Scientist: An arginine on a helix marks this site on the RusA family crossover junction endodeoxyribonuclease from Fusobacterium.

The target is: MGQGIKQEYLIPFRPPTVNTYWRRSGKNIHLSEKGTAFKRDVKNFMRTQKNKKLSSEPLAVELILNFKGKTKRDIDNYCKGILDSLTGILWEDDSQIIKLNIEKNIGEKEDNFILRVQEV

The starting nanobody is: AVQLQASGGGFVQPGGSLRLSCAASGFTSDDYLVGWFRQAPGKEREFVSAITLSNGFTYYADSVKGRFTISRDNSKNTVYLQMNSLRAEDTATYYCAAGDTESDTFYEEWYWGQGTQVTVSS

Backbone model:
């Protein structure tokens, strides 16, 4: 039963896919220009938000992806970029996440995503 | 070291306007998030507005959206906060703050300027 910290944020950016977040150059993998911009935008947005806490506990995470328009999108393509962008802000390491729920909405008015985090 | 000099505070009637300025120096990184926090007596310091210097992206607290406008002049290393339609609840000490956006550490502290007083009263 979760009695730990519960946090919720509406993050007003379209998340990148995993293939647009990272770029391969030879044997090396690094952040793409889009990945770098997204991570910076998320960091800057999160610095403006109240009651942030970096957790070292096991976590349940919920993602609600809201996309403008009706483009076909594979829901799992968006997980890694979002989780990477919040590492060091809400959790120390993605391995802390023991439950991950994701839903996708299309035809929305704006691109954004909602992130809910609760210590388990 | 990053230094921030805030100015432009004063006394104004409700519905009036003020423009705050924050002159910055000593940036050692390629990009900063620069903006304003405020603190009224007996209350916690709260975020007001900020702008990313490299790309001009802006952030606003809900309480000031539509009334306050943040802008930058990179040639003068200065960030401005235009405050319109001022209300009594906007009365506070306003602090300019800067955060290094190139740091890998999210919880790196803000650099803080001296406060400038804004008083909205009849």
């Amino acid at each position: 039963m979760g009695q730990g910290i519960k946090q919720e944020y509406l993050i007003p950016f379209r998340p990148p896919t995993v293939n647009t977040y990272w770029r391969r150059s030879g044997k090396n993998i690094h952040l793409s220009e889009k990945g770098t911009a997204f991570k910076r935008d998320v960091k800057n947005f999160m610095r403006t938000q109240k009651n942030k806490k970096l957790s070292s506990e096991p976590l349940a995470v919920e993602l609600i992806l809201n996309f403008k328009g009706k483009t076909k999108r594979d829901i799992d393509n968006y997980c890694k970029g979002i989780l990477d962008s919040l590492t060091g802000i809400l959790w120390e390491d993605d391995s802390q996440i023991i439950k991950l729920n994701i839903e996708k909405n299309i035809g929305e008015k704006e691109d954004n995503f909602i992130l809910r985090v609760q210590e388990v | 070291a990053v230094q921030l000099q805030a100015s432009g505070g004063g006394f104004v009637q409700p519905g009036g306007s003020l423009r705050l300025s924050c002159a910055a120096s000593g940036f050692t990184s390629d990009d900063y998030l620069v903006g304003w926090f405020r603190q009224a007596p007996g209350k916690e310091r709260e975020f007001v507005s900020a702008i990313t210097l490299s790309n001009g992206f802006t952030y606003y607290a809900d309480s000031v959206k539509g009334r306050f406008t943040i802008s930058r002049d990179n040639s003068k290393n200065t960030v401005y906060l235009q405050m319109n339609s001022l209300r009594a609840e906007d009365t506070a000490t306003y602090y300019c703050a800067a955060g290094d956006t190139e740091s890998d550490t999210f919880y790196e502290e803000w650099y803080w300027g001296q406060g400038t007083q804004v008083t909205v009263s009849s």

Colleague: That arginine is R47, with both chains numbered sequentially rather than by antibody convention. All structures and outcomes here are computed, and none is measured. Replacements are in the nanobody, and the residues they touch are the target's.

Scientist: Y59 touches N44, F45 and T48, G99 grazes R47, and Y107 hydrogen-bonds to the L54 and I89 backbones. If I introduce Y to F at position 59, G to V at position 99 and Y to W at position 107, does binding go down?

Colleague: No, predicted binding rises sharply, making this the baseline. F59 reaches F13, and W107 lies against K52, K53 and L54. Better nonpolar packing may explain it, but no replacement earns individual credit.

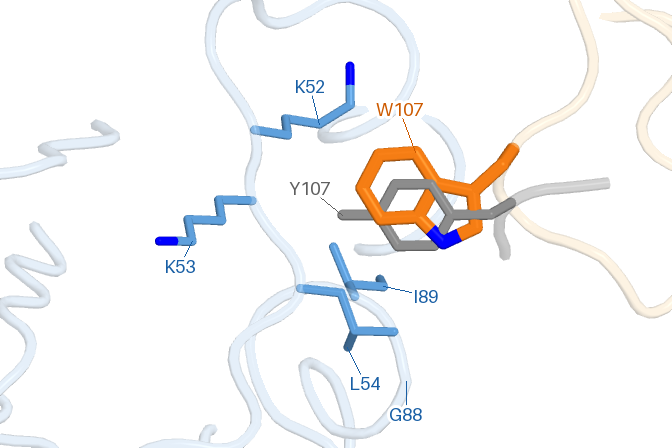
Y (gray) to W (orange) at position 107, with target K52, L54 and I89 in blue. Dashes in these pictures mark polar contacts in a single prediction; some don't hold up in repeat predictions, and the text doesn't count them.

Scientist: Binder F106 contacts K43, M46, R47, K52 and I89, and W110 contacts R47 and T48. With F to M at position 59, F to T at position 106 and W to Y at position 110, is binding stronger or weaker?

Colleague: Much weaker in the prediction, with no reliable placement. Shrinking these aromatics together probably removes too much packing.

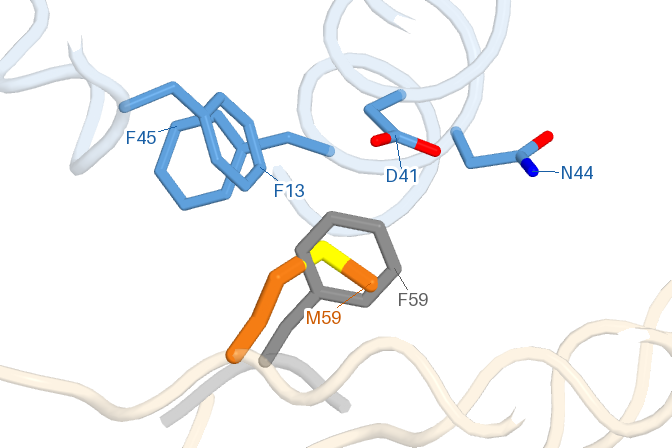
F to M at position 59, near target F13, N44 and F45.

Scientist: W110 also hydrogen-bonds to the R47 backbone. Is W to Q at position 110 tolerated alone?

Colleague: No, much of the predicted affinity is lost. Glutamine finds no lasting contact, suggesting that R47 and T48 need the broad ring.

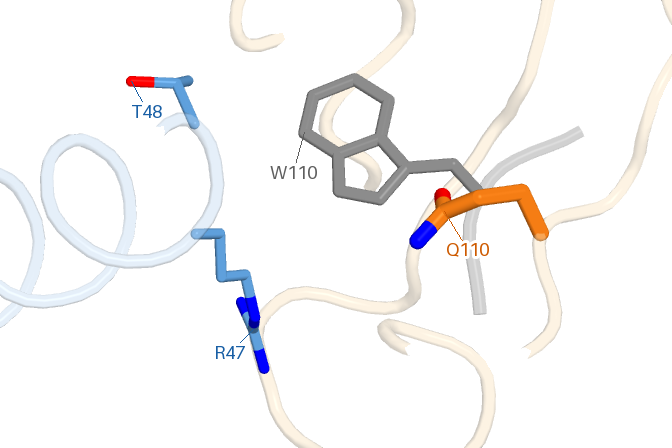
W to Q at position 110, near target R47 and T48.

Scientist: T52 grazes N44, and E108 has no stable partner. With T to P at position 52 and E to D at position 108, does binding drop?

Colleague: No, modelled binding goes up, and both join the baseline. Neither gains a contact, so the contacts leave this unexplained.

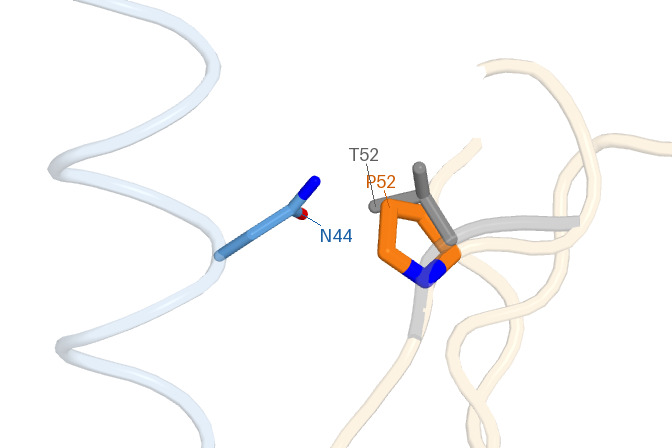
T to P at position 52, near target N44.

Scientist: W107 now rests on K52, L54 and I89. Stronger or weaker with W to E at position 107?

Colleague: Far weaker, as computed. Glutamate makes no steady contact, and neighbouring F106 loses much of its packing. A charge probably suits L54 and I89 poorly, despite the nearby lysine.

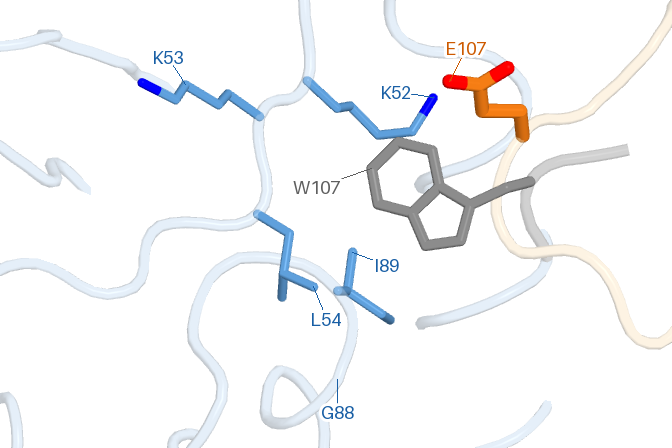
W to E at position 107, near target K52, L54 and I89.

Scientist: D104 only brushes K43. Is D to Q at position 104 tolerated?

Colleague: Yes, with predicted affinity about unchanged, so the baseline stays. Glutamine has no regular partner, suggesting a peripheral position.

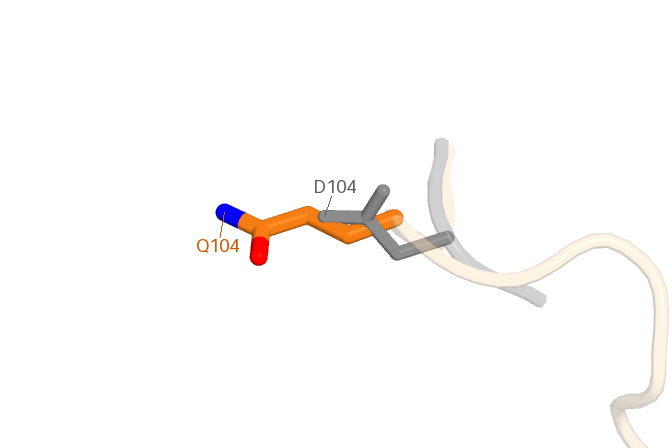
D to Q at position 104, with no target residue close enough to draw.

Scientist: P52 scarcely reaches N44. If I introduce P to I at position 52, does binding go down?

Colleague: Yes, predicted binding drops steeply. Isoleucine packs against N44, while binder T101 loses R47. Its bulk may shift the fit, though the contacts hardly explain so large a loss.

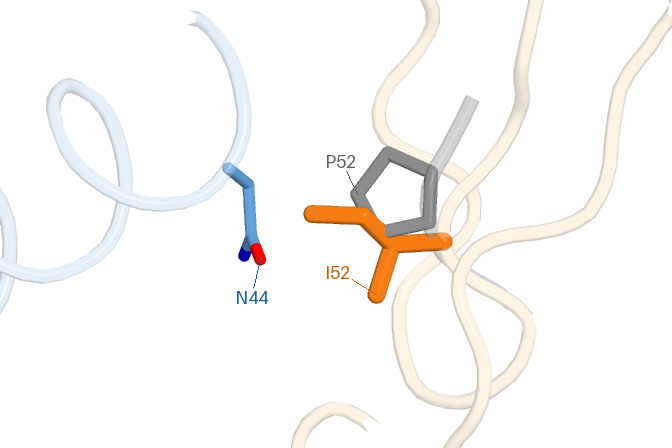
P to I at position 52, near target N44.

Scientist: L33 touches N44 and R47, and F106 bridges the helix and I89. Stronger or weaker with L to W at position 33 and F to L at position 106?

Colleague: Predicted binding is much weaker, and no convincing complex forms. Crowding at 33 or losing the ring at 106 could be responsible.

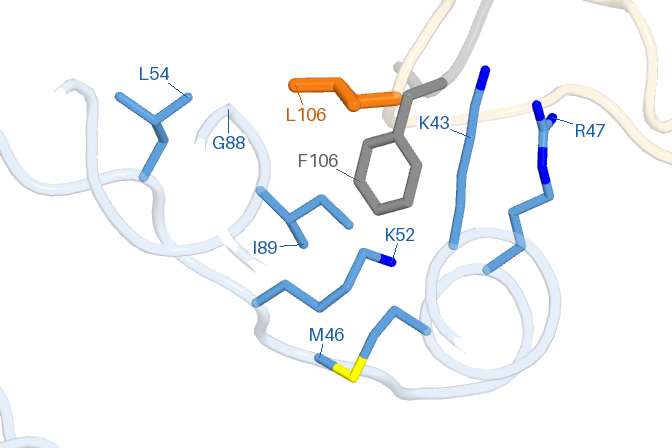
F to L at position 106, near target M46, R47 and I89.

Scientist: F57 lies against F13 and D41, while T105 skims R47. Are F to R at position 57 and T to G at position 105 tolerated?

Colleague: Yes, computed affinity is about level, and neither is kept. R57 forms a salt bridge with D41, perhaps offsetting its lost F13 contact.

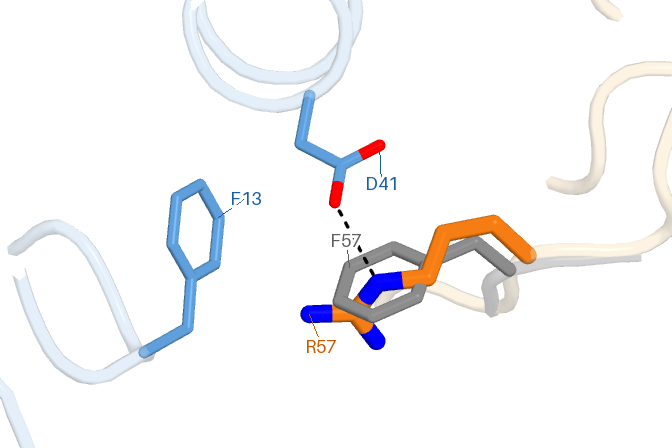
F to R at position 57, near target F13 and D41.

Scientist: F59 touches F13, D41, N44 and F45, and W110 holds R47 and T48. Does binding fall with F to Y at position 59 and W to R at position 110?

Colleague: Yes, heavily in the prediction. Y59 hydrogen-bonds to the D41 backbone but leaves F13, and R110 disengages. The earlier round at 110 suggests that losing tryptophan could suffice.

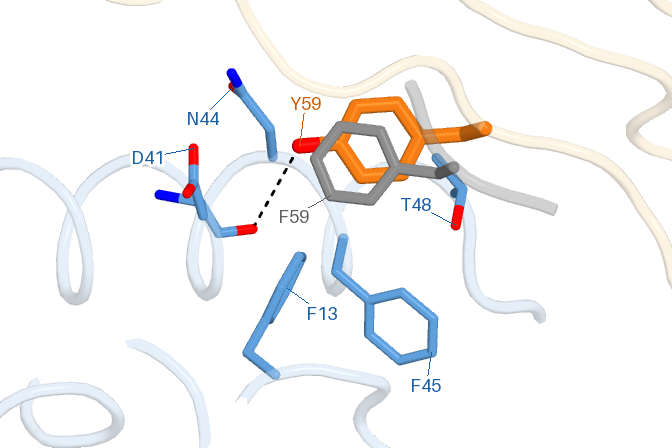
F to Y at position 59, near target F13, D41 and F45.

Scientist: N55 grazes R40, D104 grazes K43, and F59 sits as before. Stronger or weaker with N to Y at position 55, F to M at position 59 and D to H at position 104?

Colleague: Neither; predicted binding is about equal, and the baseline stands. M59 keeps N44 and F45. New backbone hydrogen bonds, from Y55 to R40 and W107 to G88, may balance contacts lost by M59 and W110.

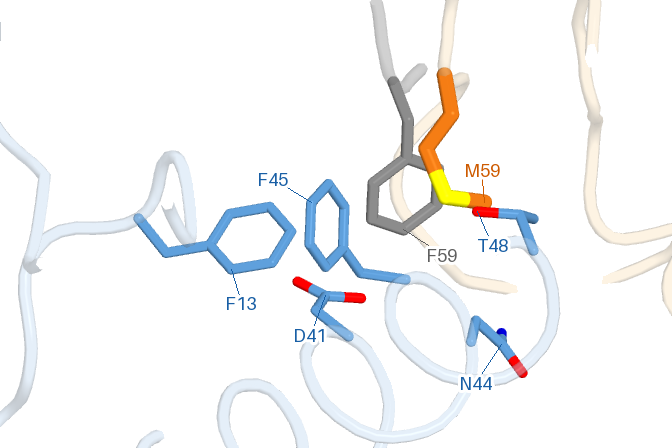
F to M at position 59, near target F13, N44 and F45.

Scientist: F57 still touches F13 and D41. Is F to N at position 57 tolerated?

Colleague: Yes, and predicted affinity even improves, so it enters the baseline. N57 gives up F13 but hydrogen-bonds to D41, including a backbone bond, while binder N55 settles against R40. A smaller residue probably fits closer to the helix.

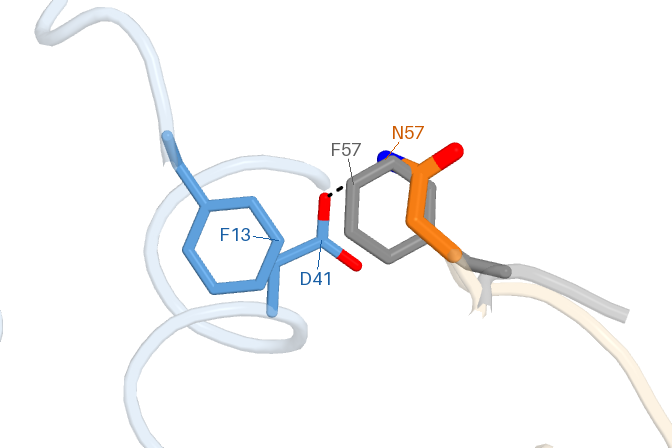
F to N at position 57, near target F13 and D41.

Scientist: L33 and F106 meet the helix around R47, and W107 covers K52, L54 and I89. Does binding go down with L to D at position 33, F to W at position 106 and W to F at position 107?

Colleague: Yes, modelled binding plunges, leaving no dependable arrangement. The rings may not be interchangeable, or burying aspartate may be costly.

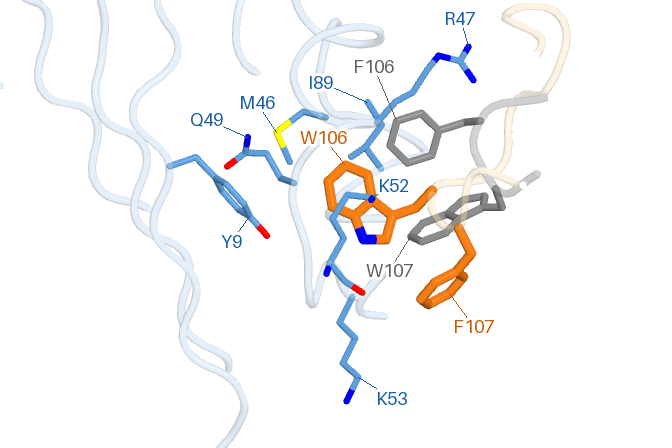
F to W at position 106 and W to F at position 107, overlaid on the earlier pose near target R47, K52 and I89.

Scientist: And W to L at position 107 alone, on that same patch: stronger or weaker?

Colleague: Weaker, by prediction. Leucine fails to hold K52, L54 or I89, so hydrophobicity without a large ring seems insufficient.

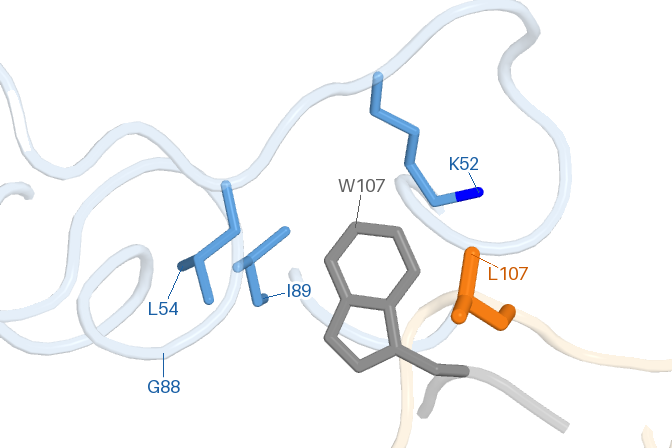
W to L at position 107, near target K52, L54 and I89.

Scientist: F59, F106 and W110 line the helix, touching F45, M46 and R47 among others. Are F to S at position 59, F to W at position 106 and W to D at position 110 tolerated?

Colleague: No, expected affinity falls greatly, and the placement becomes uncertain. Lost aromatic packing is a likely cause, though this round cannot apportion blame.

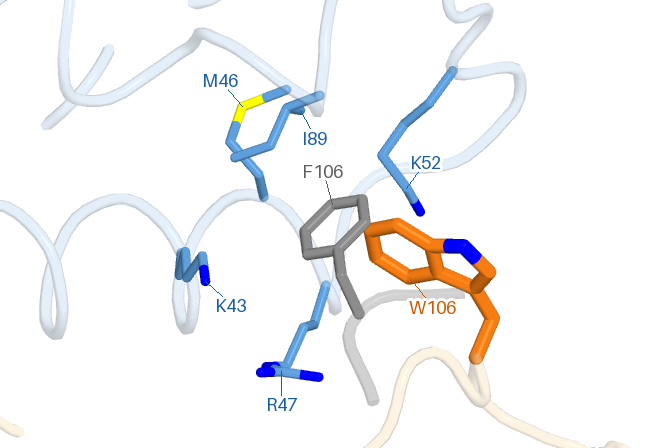
F to W at position 106, overlaid on the earlier pose near target M46, R47 and I89.

Scientist: N57 bonds to D41, D100 has a backbone hydrogen bond with R47, and T101 leans on R47. Does binding drop with N to L at position 57, D to N at position 100 and T to L at position 101?

Colleague: No, predicted binding holds steady, and the baseline stays. The backbone bonds persist, L57 reaches F13 and L101 adds N44, perhaps compensating for the lost side-chain bond to D41.

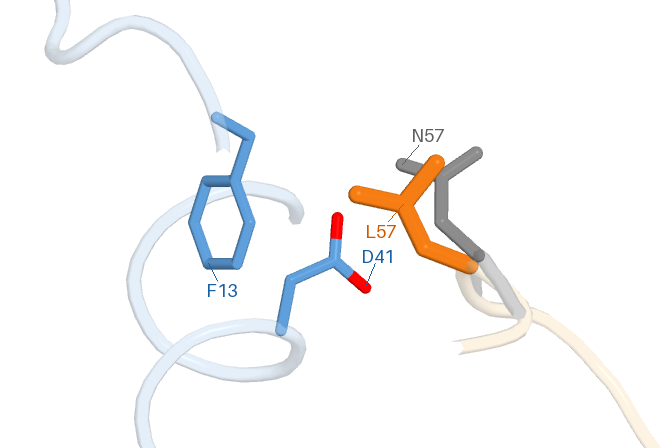
N to L at position 57, near target F13 and D41.

Scientist: Which design is best overall?

Colleague: The one carrying P52, N57, F59, V99, W107 and D108. Its interface is confidently modelled, and its predicted binding far exceeds the start's.

Its sequence is: AVQLQASGGGFVQPGGSLRLSCAASGFTSDDYLVGWFRQAPGKEREFVSAIPLSNGNTFYADSVKGRFTISRDNSKNTVYLQMNSLRAEDTATYYCAAVDTESDTFWDEWYWGQGTQVTVSS

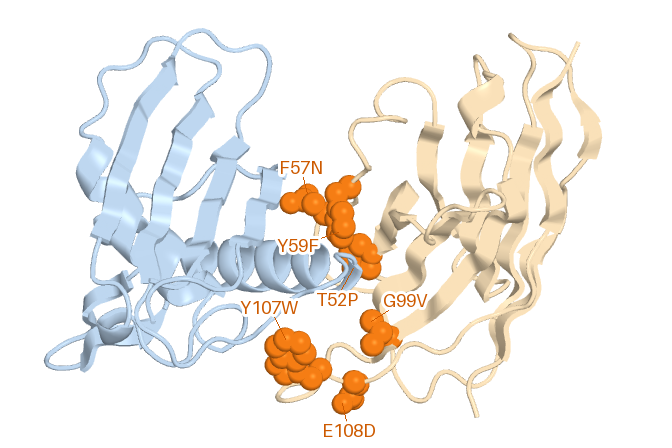
The final complex, with the target pale blue, the binder pale orange and changed side chains as orange spheres.

Scientist: So what does this target want from a binder?

Colleague: The predictions favor aromatic packing around the target's R47 helix and nearby loops. The clearest cases are binder W110 on R47 and T48, and W107 on K52, L54 and I89. Binder F106 and L33 look worth keeping, though neither is replaced alone.

They also favor phenylalanine at binder position 59 against F13 and F45, with methionine tolerated in one combination, asparagine at 57 to pair with D41, and proline over isoleucine at 52. Position 104 appears permissive. Above all, they argue against trading the tryptophans at 107 and 110 for charged or smaller nonaromatic side chains.